# Changing a nanobody against amino-acid N-acetyltransferase

The target is amino-acid N-acetyltransferase from Methanohalophilus.

Target sequence: MHLTQDITICQAAPDDRATIDSLLSTYFLDGEDLDTGDFLLARVDDKIVGTVAFVRDNIEELHSVAVHPSFRKKGIGALLVSSALDLSLSSAVYARTTATSFFRKSGFIEVILPSREELWDDCAYCEYLENCSQHVMVWRRE

Starting nanobody: QVQLVETGGGLVQPGGSLRLSCTASGFSFSDYNLTWYRQAPGKQRELVAVITVINNLTNYTDSVRGRFTISRDNTKNMVYLQMNSLKPEDTAVYYCNVRGLDSWGQGTQVTVSS

Here is the predicted structure of the unmutated complex.
Amino acid sequence: MHLTQDITICQAAPDDRATIDSLLSTYFLDGEDLDTGDFLLARVDDKIVGTVAFVRDNIEELHSVAVHPSFRKKGIGALLVSSALDLSLSSAVYARTTATSFFRKSGFIEVILPSREELWDDCAYCEYLENCSQHVMVWRRE
Amino acid sequence: QVQLVETGGGLVQPGGSLRLSCTASGFSFSDYNLTWYRQAPGKQRELVAVITVINNLTNYTDSVRGRFTISRDNTKNMVYLQMNSLKPEDTAVYYCNVRGLDSWGQGTQVTVSS
Repeated sequence: MHLTQDITICQAAPDDRATIDSLLSTYFLDGEDLDTGDFLLARVDDKIVGTVAFVRDNIEELHSVAVHPSFRKKGIGALLVSSALDLSLSSAVYARTTATSFFRKSGFIEVILPSREELWDDCAYCEYLENCSQHVMVWRRE
Repeated sequence: QVQLVETGGGLVQPGGSLRLSCTASGFSFSDYNLTWYRQAPGKQRELVAVITVINNLTNYTDSVRGRFTISRDNTKNMVYLQMNSLKPEDTAVYYCNVRGLDSWGQGTQVTVSS
């Protein structure tokens, strides 16, 4: 894949929060529980056109991939994901998502976990745990 | 043949600083994500820091975040690890690598001791 010279990836700064929230709202996503510093940003000509949250706690996990509608189909989402995977310190990175085909194209594989609530506190309190529409996907290094 | 050479280790008091350096012979770092690992006595080698080829993004294990800084100089074929506020638990042999390479240098010993 050729990267255009117009797209750069950077780590988010505090001043970027309002733009991040605007991108997330386009997809009806909420980043309220995510620190601004966990976001990577894609820029074209200094405009923020995409974001992903890469949570680097006990489990490394991708959240909230969002690309500005006018910049879709240019590989920006895939670039954000691959940049986050390059930053990973673990042998595995997770995603909980309804967008399984997108993550599969990025090398994630769907997995069935018997006890999601043991890995994620928000699943432990989720009223939909037994009928959750989100899939657990994992990318493994090597 | 690929060979990795780490330098800059030594004995330092707690709270001190060291700067580690690493280069490769036989290939250029400029196209690769670069890493630092460490191995304490009796422990497995652990990944400490990564710097990406695209946009020099960095990540660190929690125990060193805020204290260690990875950087690279592609014109000198070098990767560095600046280590500040050193603690006894940072005592280890430190290794650089290109992610995915199954060949290691000799490493450089860092000892943090009163």

All structures and binding effects here are computed, not measured.

## Proline in place of Leu57

Q: What does proline do in place of Leu57, in the binder's CDR2 loop?

A: It ranks far worse than the starting design, our incumbent. Leucine rests against the target's strand residues Ile9 and Cys10 and its helix residue Leu87. Proline yields no reliable complex, perhaps because it shortens the nonpolar reach and constrains the backbone.

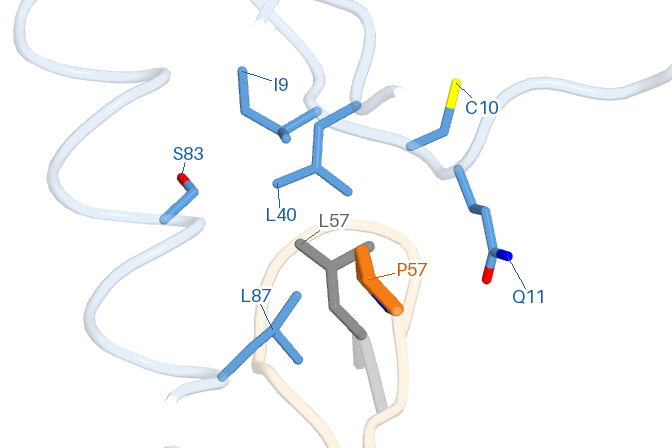
Proline (orange) replaces binder Leu57 (gray), with target residues including Ile9, Cys10 and Leu87 in blue. These views use one predicted model apiece and draw its polar contacts as dashes; some don't hold up in repeat predictions, and the text doesn't count them.

## Glycine in place of Leu57

Q: How does glycine fare at the same position?

A: The predicted effect is strongly negative. The binder cannot be placed with confidence, plausibly because glycine has no side chain to cover the patch that leucine occupies.

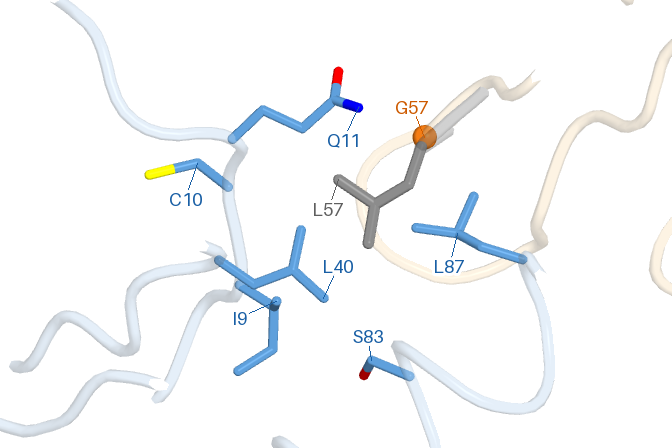
Glycine in place of Leu57, overlaid on the earlier pose, with target Ile9, Cys10 and Leu87.

## Methionine in place of Leu57

Q: And methionine in place of Leu57?

A: It ranks about the same, so leucine stays. Methionine keeps leucine's target partners and adds Gln11, while binder Asn55 stops leaning on Ile9. A flexible hydrophobic chain seems an adequate substitute.

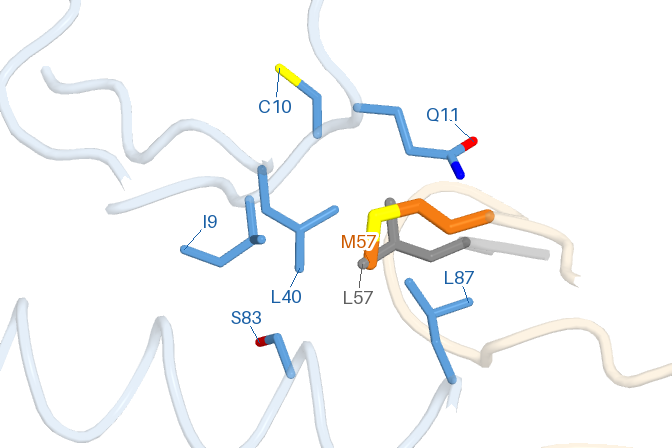
Methionine in place of Leu57, with target Ile9, Cys10, Gln11 and Leu87.

## Serine in place of Val53

Q: What happens with serine in place of Val53, also in CDR2?

A: The design comes out ahead in the prediction and becomes the incumbent. Neither residue touches the target consistently, so the contacts do not explain the gain.

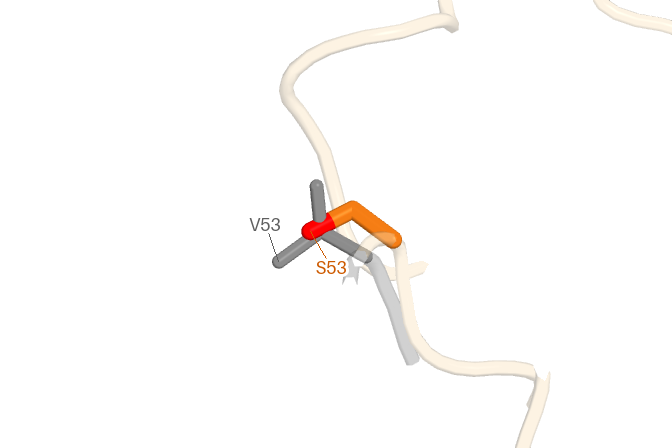
Serine in place of Val53, with no target residue near enough to draw.

## Arginine in place of Ile54

Q: What about arginine in place of the binder's neighbouring Ile54?

A: The modelled interaction gets stronger, and the change is kept. Isoleucine has no lasting target contact, whereas arginine hydrogen-bonds to the backbone of target Ile7 and lies against Leu79. Its length and polar tip probably supply the reach, although binder Val50 loses touch with target Leu89.

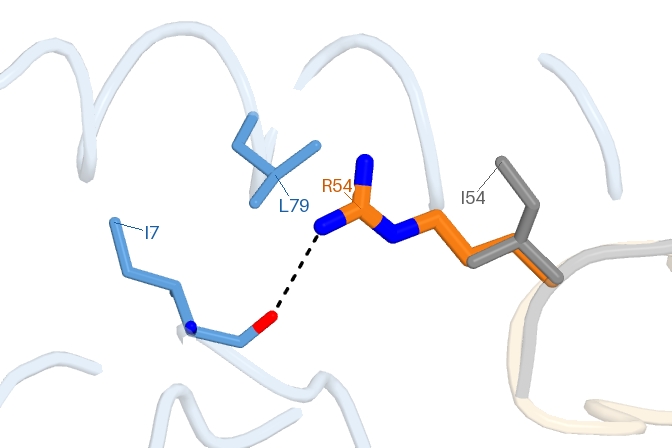
Arginine in place of Ile54, with target Ile7 and Leu79.

## Histidine in place of Asn59

Q: How does histidine do in place of Asn59 in CDR2?

A: It makes a far poorer predicted binder. In the incumbent, asparagine hydrogen-bonds to target Arg56 and the Leu87 backbone while nestling against Leu87 and Leu89. Histidine gives no dependable pose, and its ring may be too bulky for that arrangement.

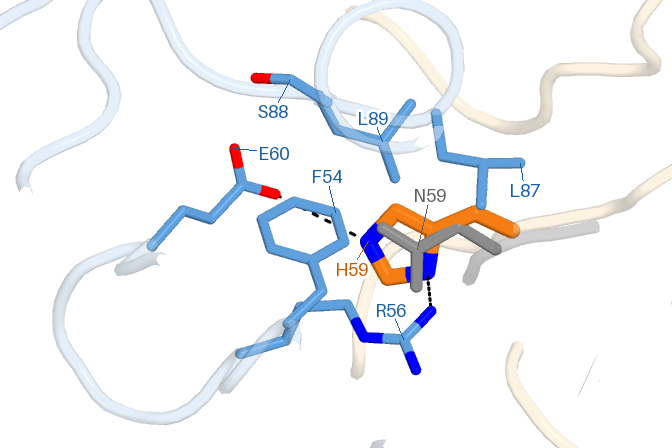
Histidine in place of Asn59, with target Arg56, Leu87 and Leu89.

## Alanine in place of Thr52

Q: What follows from alanine in place of Thr52 in CDR2?

A: The ranking is essentially unchanged, and threonine stays. Threonine sits against target Asp86 and Leu87, which alanine only grazes, and binder Asn55 also loses its hold on Ile9. Binder Arg54 may compensate, gaining a hydrogen bond to target Ser82 and a salt bridge with Asp86.

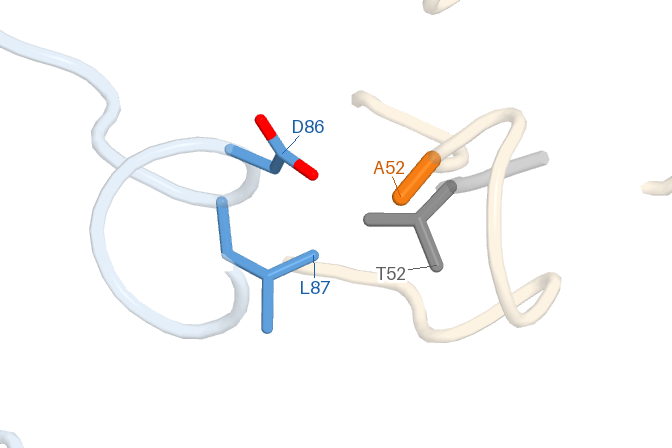
Alanine in place of Thr52, with target Asp86 and Leu87.

## Aspartate in place of Asn59

Q: What does aspartate do in place of the binder's Asn59?

A: It ranks far worse, with no trustworthy placement on the target. Aspartate has asparagine's shape but is charged and lacks the amide hydrogen-bond donor, so it probably cannot bond to the backbone carbonyl of target Leu87.

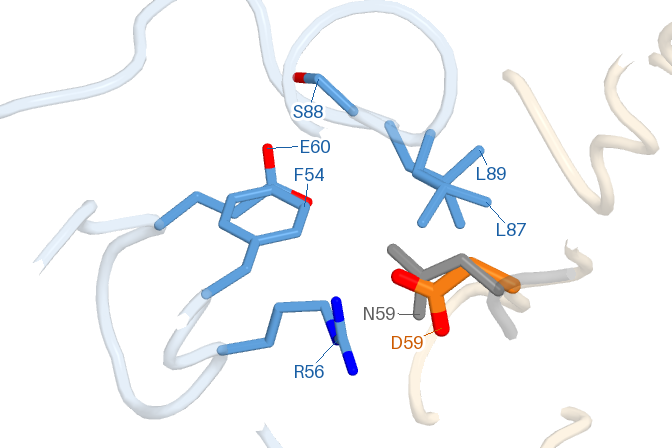
Aspartate in place of Asn59, with target Arg56, Glu60 and Leu87.

## Phenylalanine in place of Leu57

Q: How does phenylalanine fare in place of the binder's Leu57?

A: It comes out far behind in the prediction, and no convincing complex forms. The rigid ring may not fit where leucine meets target Ile9, Cys10 and Leu87, which suggests that shape matters alongside hydrophobicity.

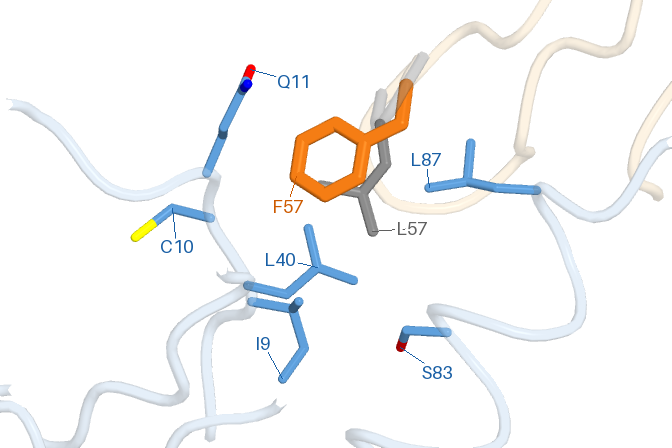
Phenylalanine in place of Leu57, with target Ile9, Cys10 and Leu87.

## Threonine in place of Asn59

Q: What about threonine in place of the binder's Asn59?

A: The modelled interaction gets much weaker. Threonine still bonds to target Arg56 and touches Leu87 and Leu89, but the hydrogen bond to the Leu87 backbone disappears, as does binder Val50's contact with Leu87. That backbone bond looks important.

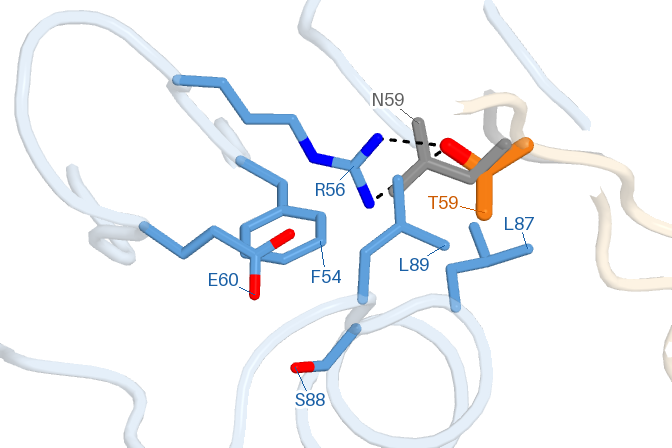
Threonine in place of Asn59, with target Arg56, Leu87 and Leu89.

## Leucine in place of Asn59

Q: And leucine at that position?

A: The predicted effect is negative. Leucine touches target Arg56 and Leu87 without asparagine's hydrogen bonds, and the pose shifts. Binder Asn55 lets go of target Ile9, while binder Asn33 and Tyr60 gain hydrogen bonds to target Asp86 and Gln11, respectively, which may soften the loss.

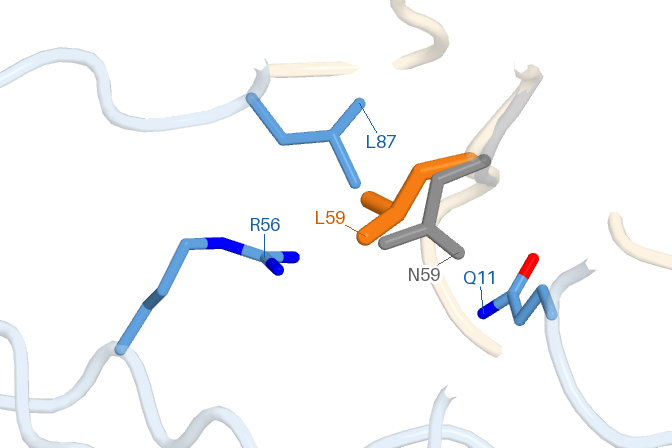
Leucine in place of Asn59, with the old binder overlaid on the new pose beside target Gln11, Arg56 and Leu87.

## Histidine in place of Val50

Q: What happens with histidine in place of Val50 in CDR2?

A: The design ranks far worse. Valine makes a nonpolar contact with target Leu87, whereas histidine leaves the binder's position uncertain. A larger, more polar group probably suits this spot poorly.

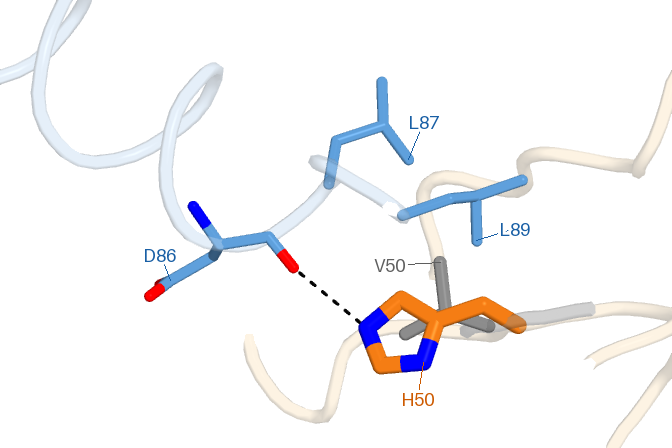
Histidine in place of Val50, with target Asp86, Leu87 and Leu89.

## Asparagine in place of Arg99

Q: How does asparagine do in place of Arg99, in the binder's CDR3?

A: This is a much poorer predicted binder. Arginine hydrogen-bonds to the backbone of target Ser88 and lies alongside Arg141, despite their like charges. Asparagine, probably too short, holds no stable contact, though binder Val50 regains target Leu89.

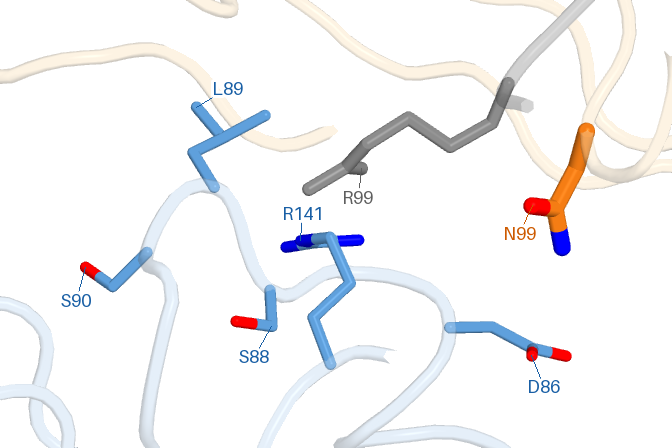
Asparagine in place of Arg99, with target Ser88 and Arg141.

## Serine in place of Leu57

Q: What does serine do in place of the binder's Leu57?

A: It falls far behind in the prediction, with no reliable pose. Small and polar, serine presumably cannot replace leucine's hydrophobic contact with target Ile9, Cys10 and Leu87.

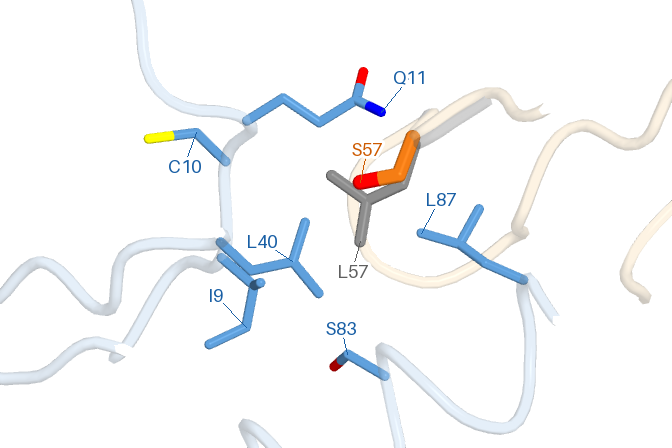
Serine in place of Leu57, overlaid on the earlier pose, with target Ile9, Cys10 and Leu87.

## Lysine in place of Asn33

Q: What about lysine in place of Asn33, in the binder's CDR1?

A: The predicted effect is strongly negative. Asparagine rests against target Asp86. Lysine offers a complementary charge, yet no credible complex emerges, perhaps because its long chain lacks room.

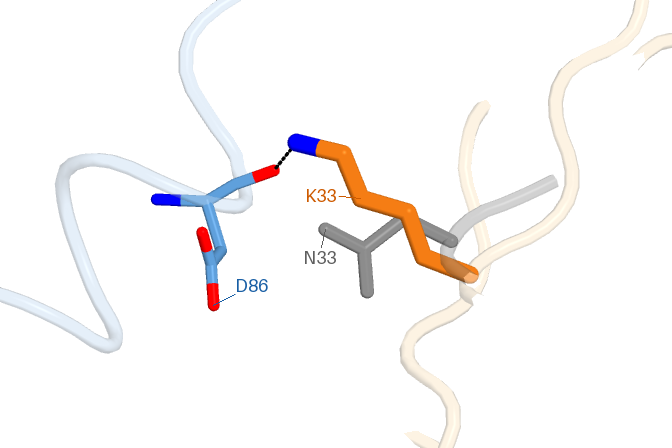
Lysine in place of Asn33, with target Asp86.

## Alanine in place of Asn55

Q: How does alanine fare in place of Asn55 in CDR2?

A: It ranks worse. Asparagine lies along target Thr8 and Ile9 and hydrogen-bonds to the Ile9 backbone. Alanine merely brushes Ile9, so the lost grip on this strand is the likely cost.

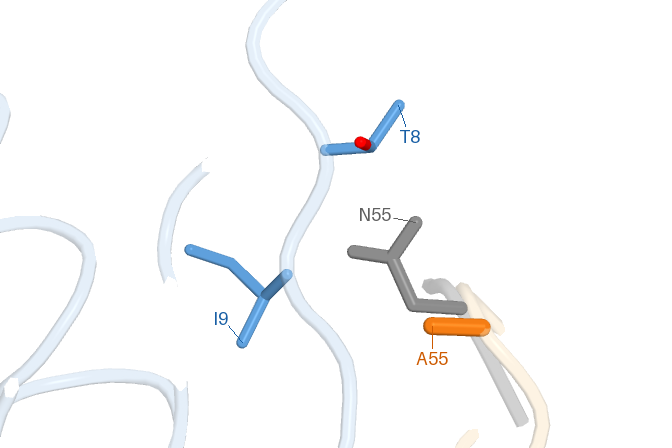
Alanine in place of Asn55, with target Thr8 and Ile9.

## Tyrosine in place of Asn55

Q: And tyrosine at that position?

A: It is a better predicted binder and becomes the incumbent. Tyrosine keeps contact with target Thr8 and Ile9, and its hydrogen bond goes to the backbone of Ile7 instead of Ile9. The ring plausibly covers the strand while carrying a hydroxyl farther along it.

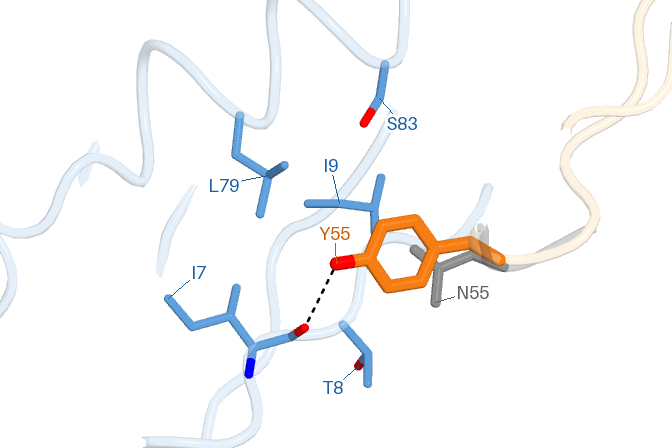
Tyrosine in place of Asn55, with target Ile7, Thr8 and Ile9.

## Valine in place of Tyr55

Q: What happens with valine in place of the binder's new Tyr55?

A: The modelled interaction gets much weaker, so tyrosine stays. Valine touches only target Ile9, and its side chain cannot hydrogen-bond. Binder Thr52 also loses target Asp86, and binder Thr58 its backbone bond to Gln11, suggesting that the effect spreads along CDR2.

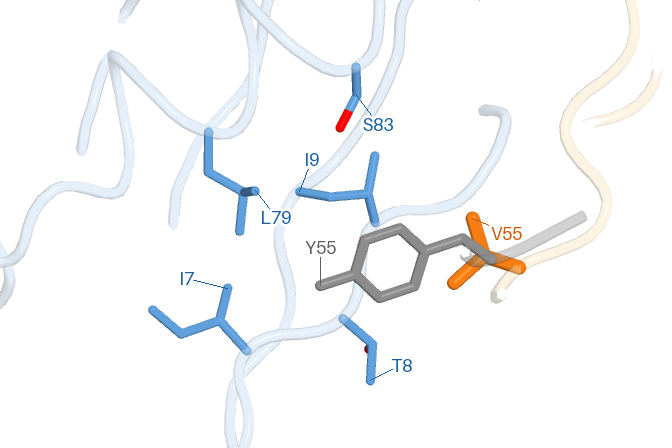
Valine in place of Tyr55, with target Ile7, Thr8 and Ile9.

## The final design

The best design carries serine in place of Val53, arginine in place of Ile54 and tyrosine in place of Asn55. It ranks far better than the start, and its interface is predicted with confidence.

Final sequence: QVQLVETGGGLVQPGGSLRLSCTASGFSFSDYNLTWYRQAPGKQRELVAVITSRYNLTNYTDSVRGRFTISRDNTKNMVYLQMNSLKPEDTAVYYCNVRGLDSWGQGTQVTVSS

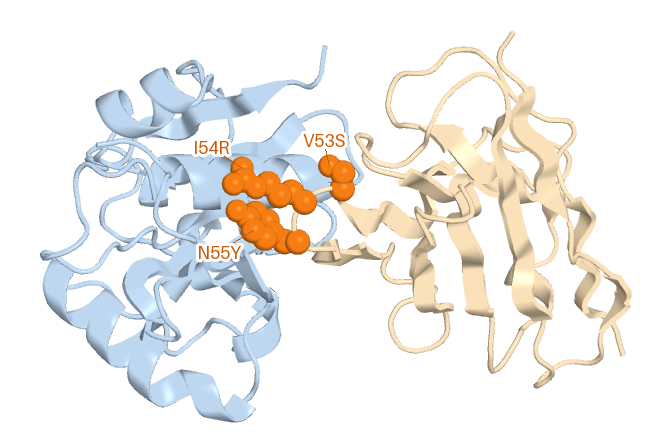
The final complex, with the target pale blue, the binder pale orange and the changed side chains as orange spheres.

## What this target wants from a binder

The predictions favor hydrophobic contact around target Leu87, supported by hydrogen bonds to the target's backbone. CDR2 supplies most of this. Binder position 57 prefers a medium-sized, nonaromatic hydrophobic chain, leucine or methionine, and compact valine suits position 50. Position 59 favors asparagine, the only residue tried there that is seen bonding to both target Arg56 and the Leu87 backbone. Position 55 favors a side chain that both covers the target strand and bonds to nearby backbone, with tyrosine the best tried.

Outside CDR2, the predictions favor keeping binder Asn33 against target Asp86 and the long Arg99 reaching target Ser88. Binder Ser53 and Arg54 each improve the ranking, but neither shows a steady contact in the final complex, so their roles are less certain. Position 52 tolerates alanine.

In the binder, the predictions argue against tiny, polar or ring-shaped residues at 57, replacing the amide at 59, short nonpolar chains at 55, histidine at 50, lysine at 33 and asparagine at 99. Charge alone is a poor guide here: both adding a complementary charge beside target Asp86 and removing a like charge beside target Arg141 rank far worse.